# Substitutions in a nanobody against a Ruminococcus minor capsid protein

The target is a minor capsid protein from Ruminococcus sp., possibly a single domain of it, and the binder is a 124-residue nanobody.

Target sequence: MAGVTITLNMAAVKERLQEAAQRAVADTAMAALKDCNYYCKQDQGQLIASSQIHSEPEKGILRWKTPYARRQYYLDAARKKPNPNARKMWAHHAASVHGAEWLLRMQTAFTKYAKER

Starting design: QVQLVESGGGSVQAGGSLRLSCAASGSISSNTYMAWFRQAPGKGREGVAVINRSIAYGDAVKGRFTISQDNAKNTLYLQMNSLKPEDTAMYYCAAQYIYIDVEDMTFRFGPFYWGQGTQVTVSS

In silico complex, binder last:
């Protein structure tokens, strides 16, 4: 329910600029989802699959929706080896590692899309 | 909502040090990822360092640059040691508001803010 949309700091945006911003957000969200899931626990694949089903990239929203997602988020990845990169707090970790890249990617994509004819 | 002003740039000989500052006006929260980017002439912007609860550095600056934050003063710092001519660039402070709602396991991007940049020039 918390459909909070990313607020772009682009007052008085023309329709073209709004479309460019939405595309840039979607591109960056999809890249961020991939980066987060690189560290995400397998949980028989359900956790990653739920993020692919329930995320809303065009709104800049990533979502892991299983009964155990919150608990899994804070527990160590002690036992499973299907994803050797899996760890607790995978979204926070991905943001700390890739956040600068995401910031640059979104800005670059917006500039590109705002210039398309 | 957030305005960022960089300072501390200048010219220095290779091997020298500089400390950049970024003053933030407005609210900085635990959900704000603060970062330094740089852009050399003819090149794209590249990420230098990001800080929130943990810290990440770009490969070119690891071991030489240190990002830090003084929340009481709403100030971000970049300590640059062992400077090289290839560190010559315009350095930008940036902030991105990222929500991670652990009750709902939802990650959301928020607004972007950029500073105007401060020039760093490293001569041989």
């Amino acid at each position: 329910m918390a459909g909070v949309t990313i607020t772009l700091n682009m007052a008085a945006v023309k329709e073209r600029l709004q479309e460019a911003a939405q595309r840039a957000v979607a591109d960056t969200a999809m890249a961020a989802l991939k980066d987060c899931n690189y560290y995400c626990k397998q949980d028989q694949g359900q956790l990653i699959a739920s993020s692919q089903i329930h995320s809303e990239p065009e709104k800049g929203i990533l979502r892991w929706k299983t009964p155990y997602a919150r608990r899994q988020y804070y527990l160590d990845a002690a036992r499973k080896k299907p994803n050797p990169n899996a760890r607790k707090m995978w979204a926070h970790h991905a943001a700390s590692v890739h956040g600068a890249e995401w910031l640059l990617r979104m800005q670059t994509a917006f500039t590109k899309y705002a210039k398309e004819r | 909502q957030v305005q960022l002003v960089e300072s501390g740039g200048g010219s220095v000989q290779a091997g020298g040090s500089l400390r950049l500052s970024c003053a933030a006006s407005g609210s900085i929260s635990s959900n704000t990822y603060m970062a330094w980017f740089r852009q050399a002439p003819g090149k794209g912007r590249e990420g230098v360092a990001v800080i929130n609860r943990s810290i990440a550095y770009g490969d070119a600056v690891k071991g030489r640059f240190t990002i830090s934050q003084d929340n009481a003063k709403n100030t971000l710092y970049l300590q640059m040691n062992s400077l090289k001519p290839e560190d010559t660039a315009m350095y930008y402070c940036a902030a991105q508001y990222i929500y991670i709602d652990v009750e709902d396991m939802t990650f959301r991007f928020g607004p972007f803010y950029w500073g105007q940049g401060t020039q760093v020039t490293v001569s041989s």

Each chain is numbered sequentially, without an antibody numbering scheme. All structures and binding outcomes here are computed, not measured.

The starting nanobody lays CDR3 along a target strand, where binder M105, F107 and F109 form backbone hydrogen bonds with target W64, L62 and G60, respectively. Their side chains reach into the neighboring helices, and binder E103 forms a salt bridge with target R70. CDR1, CDR2 and part of the framework meet the helical stretch from target A95 to Q107.

Each variant is built on the baseline, the best design so far, and compared with it. Substituted positions always belong to the binder.

## R to K at position 53, E to D at position 103

There is reason to expect that this pair makes binding stronger. In CDR2, R53 has no lasting target contact, whereas K53 rests against target S96. In CDR3, D103 keeps the salt bridge to target R70 with a shorter side chain, which may cost less flexibility to hold in place. Elsewhere, binder A56 gains contact with target E101, while binder Y33 loses its packing against target A95. Neither substitution can be credited alone, and both enter the baseline.

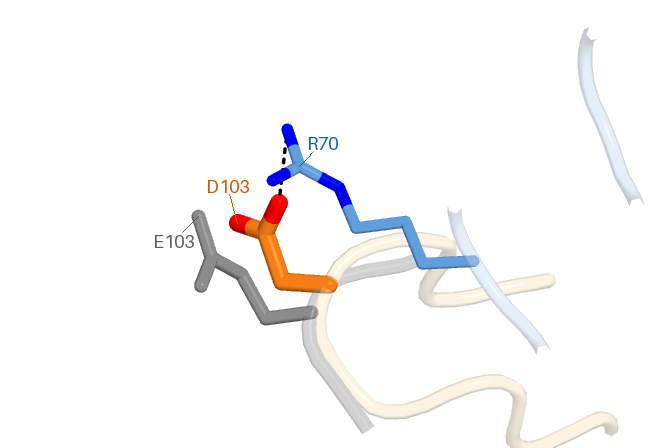
E to D at position 103 beside target R70, with the old side chain gray, the new one orange and target residues blue. Dashes in these pictures mark polar contacts in a single prediction; only those that persist from model to model count as bonds in the text.

## D to Q at position 104, F to L at position 109

This variant is predicted to be a weaker binder than the baseline. Position 104 in CDR3 only brushes the target with either residue. F109, however, fills a largely nonpolar pocket lined by target T28, A29, A32, G60, W102, L103 and M106. Leucine keeps the backbone hydrogen bond but reaches only T28, A29 and G60. An underfilled pocket is the likely cause, though removing the negative charge near target R63 could contribute.

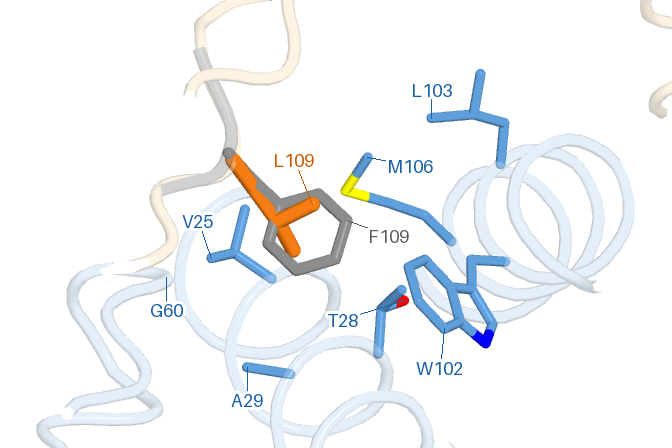
F to L at position 109 among target T28, A29, G60, W102, L103 and M106.

## S to Y at position 54, I to V at position 100

This variant's modelled binding falls far short of the baseline. In the baseline, S54 in CDR2 hydrogen-bonds to the backbone of target S96, and I100 in CDR3 lies against target A91 and H92. The variant cannot be placed reliably, so its contacts are unknown. Tyrosine may be too large for serine's close approach, and valine may offer too little packing.

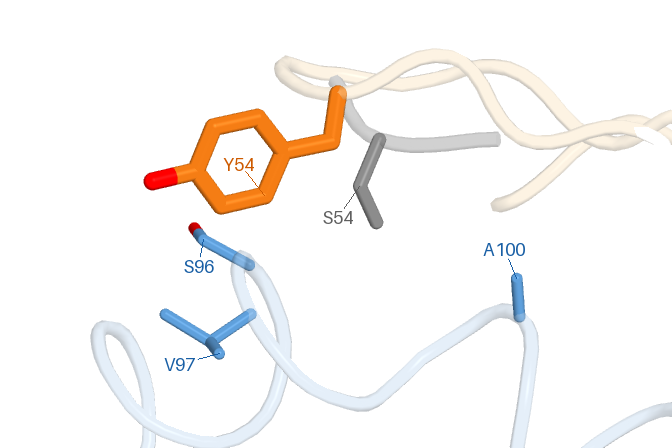
S to Y at position 54 near target S96, V97 and A100.

## V to Y at position 50, R to S at position 108

In terms of predicted binding, this pair is a step backward. V50 in CDR2 nestles against target A100, L103 and L104. Y50 meets S96 and A100 instead, the nanobody shifts, and binder Y33 loses its hydrogen bond to the backbone of target A95. In CDR3, S108 removes a positive charge close to target R63 but gives up most of arginine's packing against target I61. Either crowding at 50 or lost packing at 108 could outweigh the reduced repulsion.

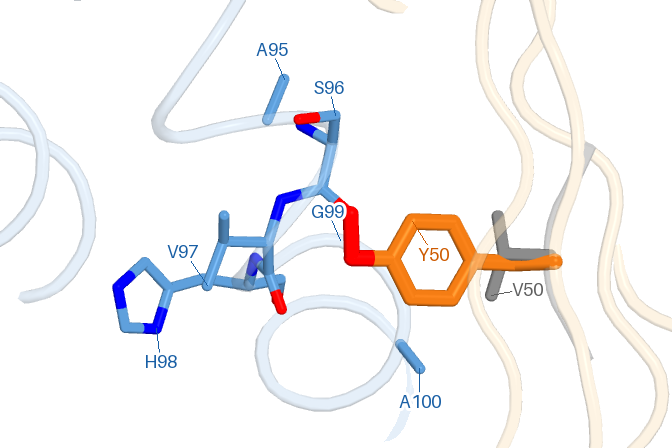
V to Y at position 50 near target S96 and A100, with the old binder laid onto the new pose.

## F to L at position 107

If this substitution is made, the nanobody is expected to bind far better. Like phenylalanine, leucine at this CDR3 position hydrogen-bonds to target L62 through its backbone and touches L62 and W102. Next door, binder T106 gains packing against target I61 and R63, while binder M105 loses contact with target R70. These modest changes do not fully explain so large a gain, but a smaller, flexible side chain may let the loop settle against the strand. L107 joins the baseline.

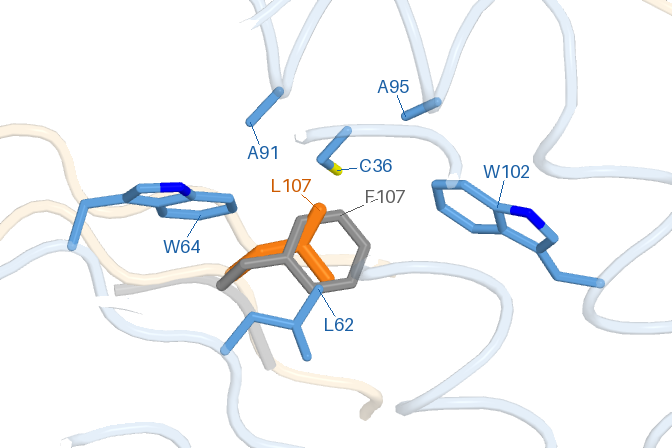
F to L at position 107 among target C36, L62, W64, A91 and W102.

## T to S at position 106, F to L at position 109

If tested, this CDR3 pair should come out far behind the baseline, according to the prediction. Serine lacks threonine's methyl group and loses target I61 while keeping R63. L109 loses target A32, W102 and L103, and a new salt bridge between binder D104 and target R63 does not rescue the variant. Leucine at 109 has now appeared in two weaker variants, which suggests that the pocket prefers the aromatic ring.

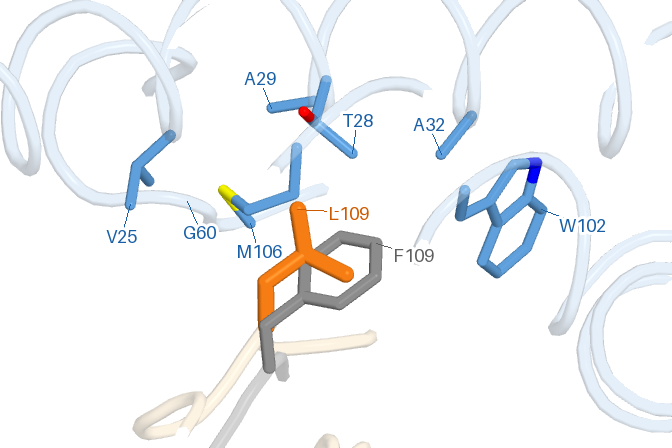
F to L at position 109 near target T28, A29, A32, G60, W102 and M106.

## V to F at position 50, I to P at position 98

There is reason to expect much weaker binding from this pair. The baseline's V50 touches target A100 and L104, and its I98, in CDR3, touches target W102 and L103. No dependable arrangement emerges for the variant. Phenylalanine may crowd the helix, as tyrosine may have done, while proline restricts the backbone and removes isoleucine's reach. Their effects cannot be separated.

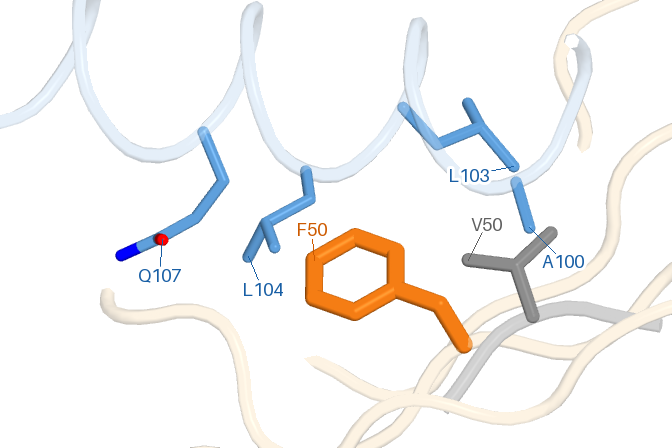
V to F at position 50 near target A100, L103 and L104.

## Y to V at position 57, L to V at position 107

This variant is computed to be a far weaker binder than the baseline. Y57 in CDR2 only grazes target L104, and V57 makes no persistent contact. V107 keeps the backbone hydrogen bond and packing with target L62 but trades target W102 for W64. Binder Y33 also loses target A100 and L103. Since leucine is favored over phenylalanine here, smaller may help only up to a point, with valine too short to reach W102.

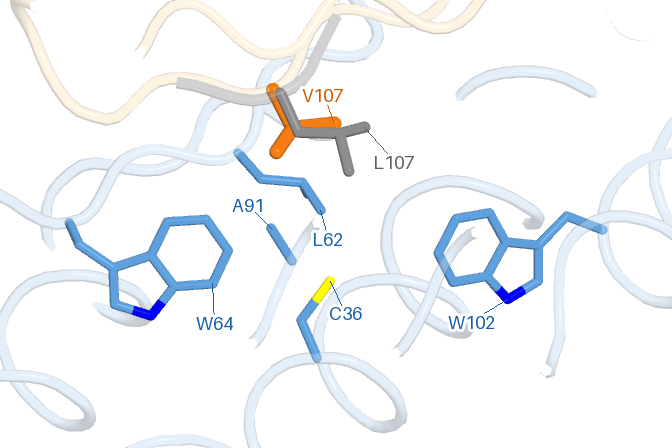
L to V at position 107 near target L62, W64 and W102.

## Q to S at position 96

This variant's predicted binding outperforms the baseline. Both residues, near the start of CDR3, touch target L103. The gains appear nearby, where binder I98 now meets target G99 and binder F112 meets target L103. A small side chain probably lets these nonpolar neighbors close around the helix. Serine at 96 is carried forward.

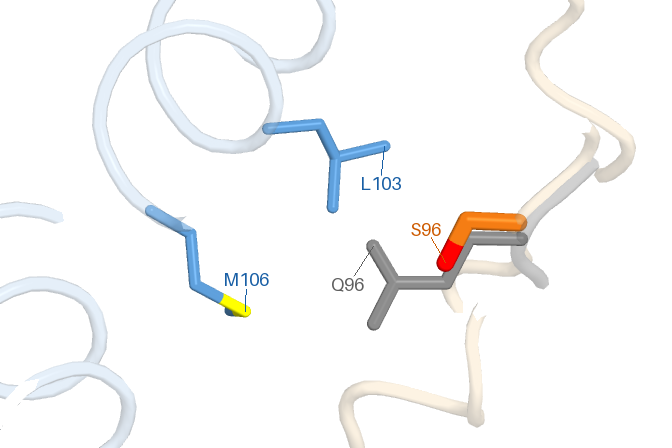
Q to S at position 96 beside target L103 and M106.

## Y to V at position 57, T to E at position 106

In terms of modelled binding, this pair is neither a clear gain nor a clear loss, so the baseline stands. V57 skims target L104, as tyrosine does. E106 keeps the packing against target I61 and R63 and adds a salt bridge to R63, though exposed ion pairs often yield little because water competes for them. Unless the two substitutions offset each other, valine at 57 is tolerated, pointing to V107 as the cause of the earlier loss.

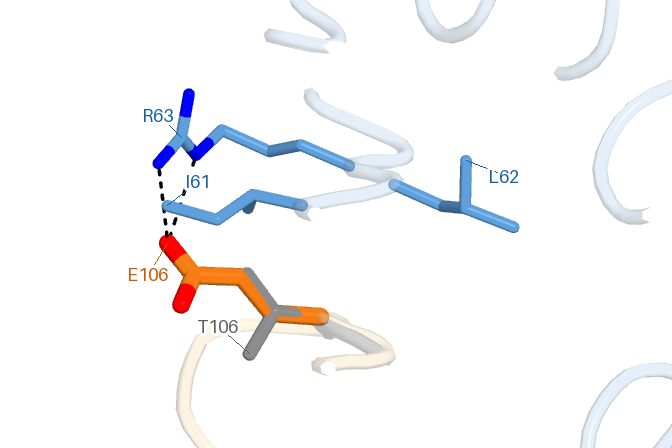
T to E at position 106 beside target I61, L62 and R63.

## Y to W at position 33, K to Q at position 53

With these substitutions, the nanobody is expected to bind far worse. Y33 in CDR1 hydrogen-bonds to the backbone of target A95 and lies across G99, A100 and L103. Tryptophan, larger and lacking the hydroxyl, keeps only G99 and L103. Binder A56 also loses target A100, E101 and L104. Lysine and glutamine at 53 both make only glancing contact with target S96, so position 33 is the likelier cause.

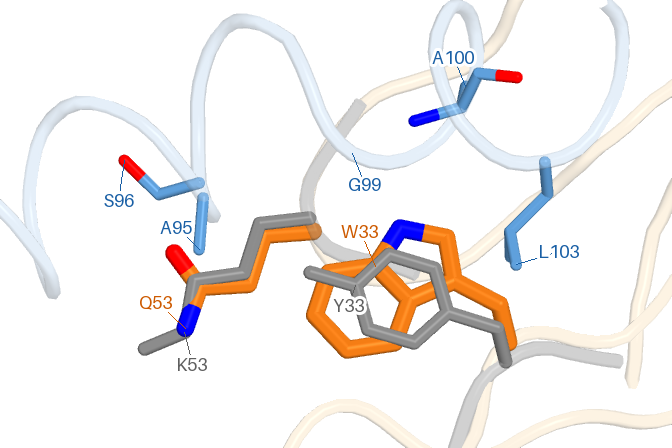
Y to W at position 33 and K to Q at position 53 near target A95, S96, G99, A100 and L103.

## Y to W at position 33, Y to F at position 57

If tested, this variant is predicted to land far behind the baseline. W33 again gives up the hydrogen bond to target A95 and the contact with A100, and binder A56 loses target E101 and L104. F57 loses only a faint contact with target L104. The same pattern with a different partner substitution strengthens the inference that tyrosine's size and hydroxyl suit position 33.

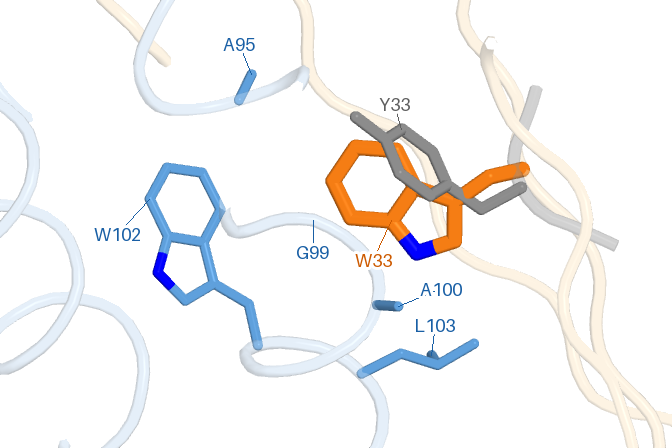
Y to W at position 33 near target A95, G99, A100 and L103.

## N to G at position 52

There is reason to expect that this substitution weakens binding. Neither residue holds a contact with the target, yet the surrounding CDR2 contacts change. Binder S54 exchanges its hydrogen bonds to the backbone of target S96 and V97 for one to A100, and binder A56 loses target L104. Asparagine probably supports a loop shape that flexible glycine does not maintain.

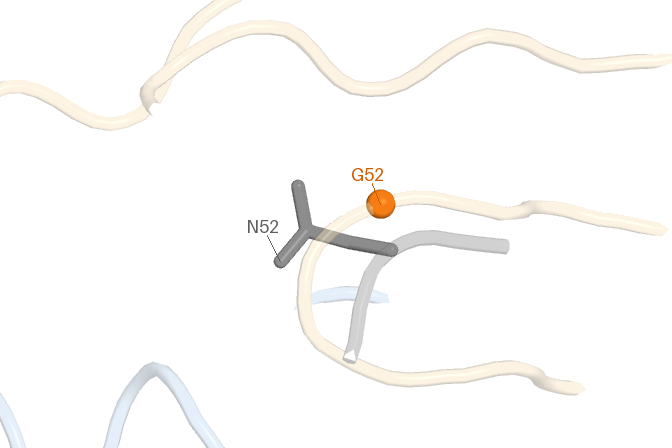
N to G at position 52, with no target residue close enough to be drawn.

## T to I at position 106

This variant is predicted to be about the same as the baseline in binding, and it is not kept. Isoleucine retains contact with target R63 but loses I61. Together with the glutamate result, this suggests a permissive position where extra hydrophobic bulk adds little.

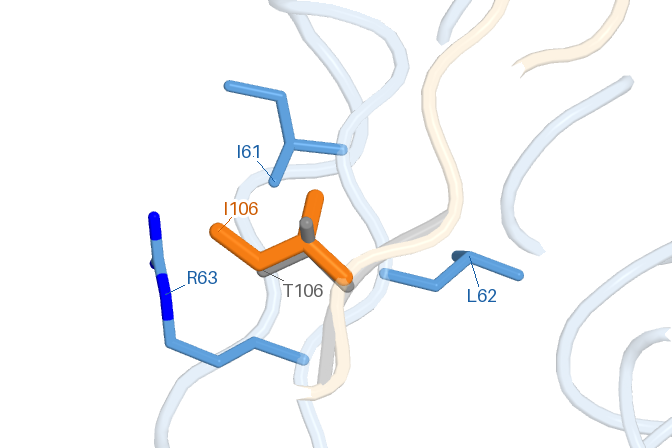
T to I at position 106 beside target I61, L62 and R63.

## Y to R at position 57, V to I at position 102

This variant's computed binding underperforms the baseline by a wide margin. R57 trades a marginal contact with target L104 for one with target S96. In CDR3, V102 touches target Y73 and Y74, whereas the larger I102 touches only Y74. Binder S54 also loses its hydrogen bond to target S96, and binder Y33 loses target L103. Arginine may disturb CDR2, or isoleucine may fit the tyrosines poorly, but the contacts do not settle which.

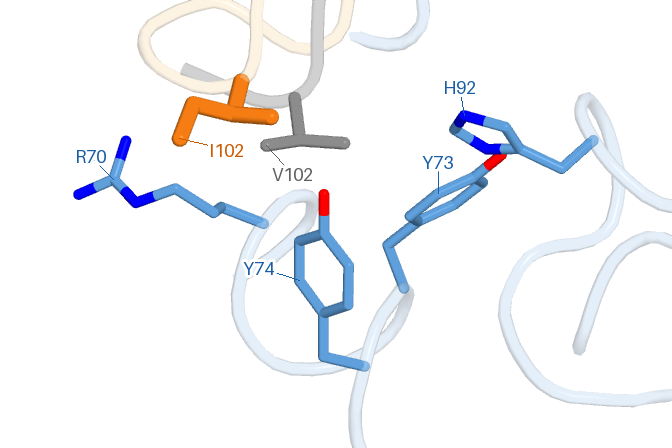
V to I at position 102 near target R70, Y73, Y74 and H92.

## The resulting design and the target's preferences

The best design carries R to K at position 53, Q to S at position 96, E to D at position 103 and F to L at position 107. It is predicted to bind far better than the starting design, with a confidently modelled interface.

Final design: QVQLVESGGGSVQAGGSLRLSCAASGSISSNTYMAWFRQAPGKGREGVAVINKSIAYGDAVKGRFTISQDNAKNTLYLQMNSLKPEDTAMYYCAASYIYIDVDDMTLRFGPFYWGQGTQVTVSS

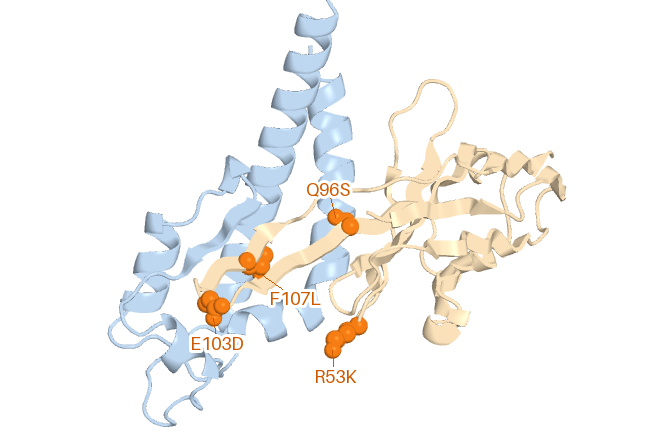
The whole final complex, with the target pale blue, the binder pale orange and side chains that differ from the start shown as orange spheres.

The predictions favor a CDR3 whose backbone pairs with target G60, L62 and W64 through binder positions 109, 107 and 105. They favor phenylalanine at 109 to fill the pocket between helices, and the medium-sized leucine at 107. The best design also holds M105 against target W64, A69 and Y73, V102 against target Y73 and Y74, and an acidic residue at 103 facing target R70. Binder position 106 appears tolerant.

Along the helix bearing target A100 and L103, the predictions favor a close fit: serine at binder position 96, compact nonpolar residues at 50 and 98, and Y33 and S54 hydrogen-bonding to the target backbone, with N52 apparently supporting CDR2. They disfavor glycine at 52. With less certainty, because these come in pairs, they also disfavor tryptophan at 33, aromatic rings at 50 or 54, proline at 98, valine at 107 and leucine at 109.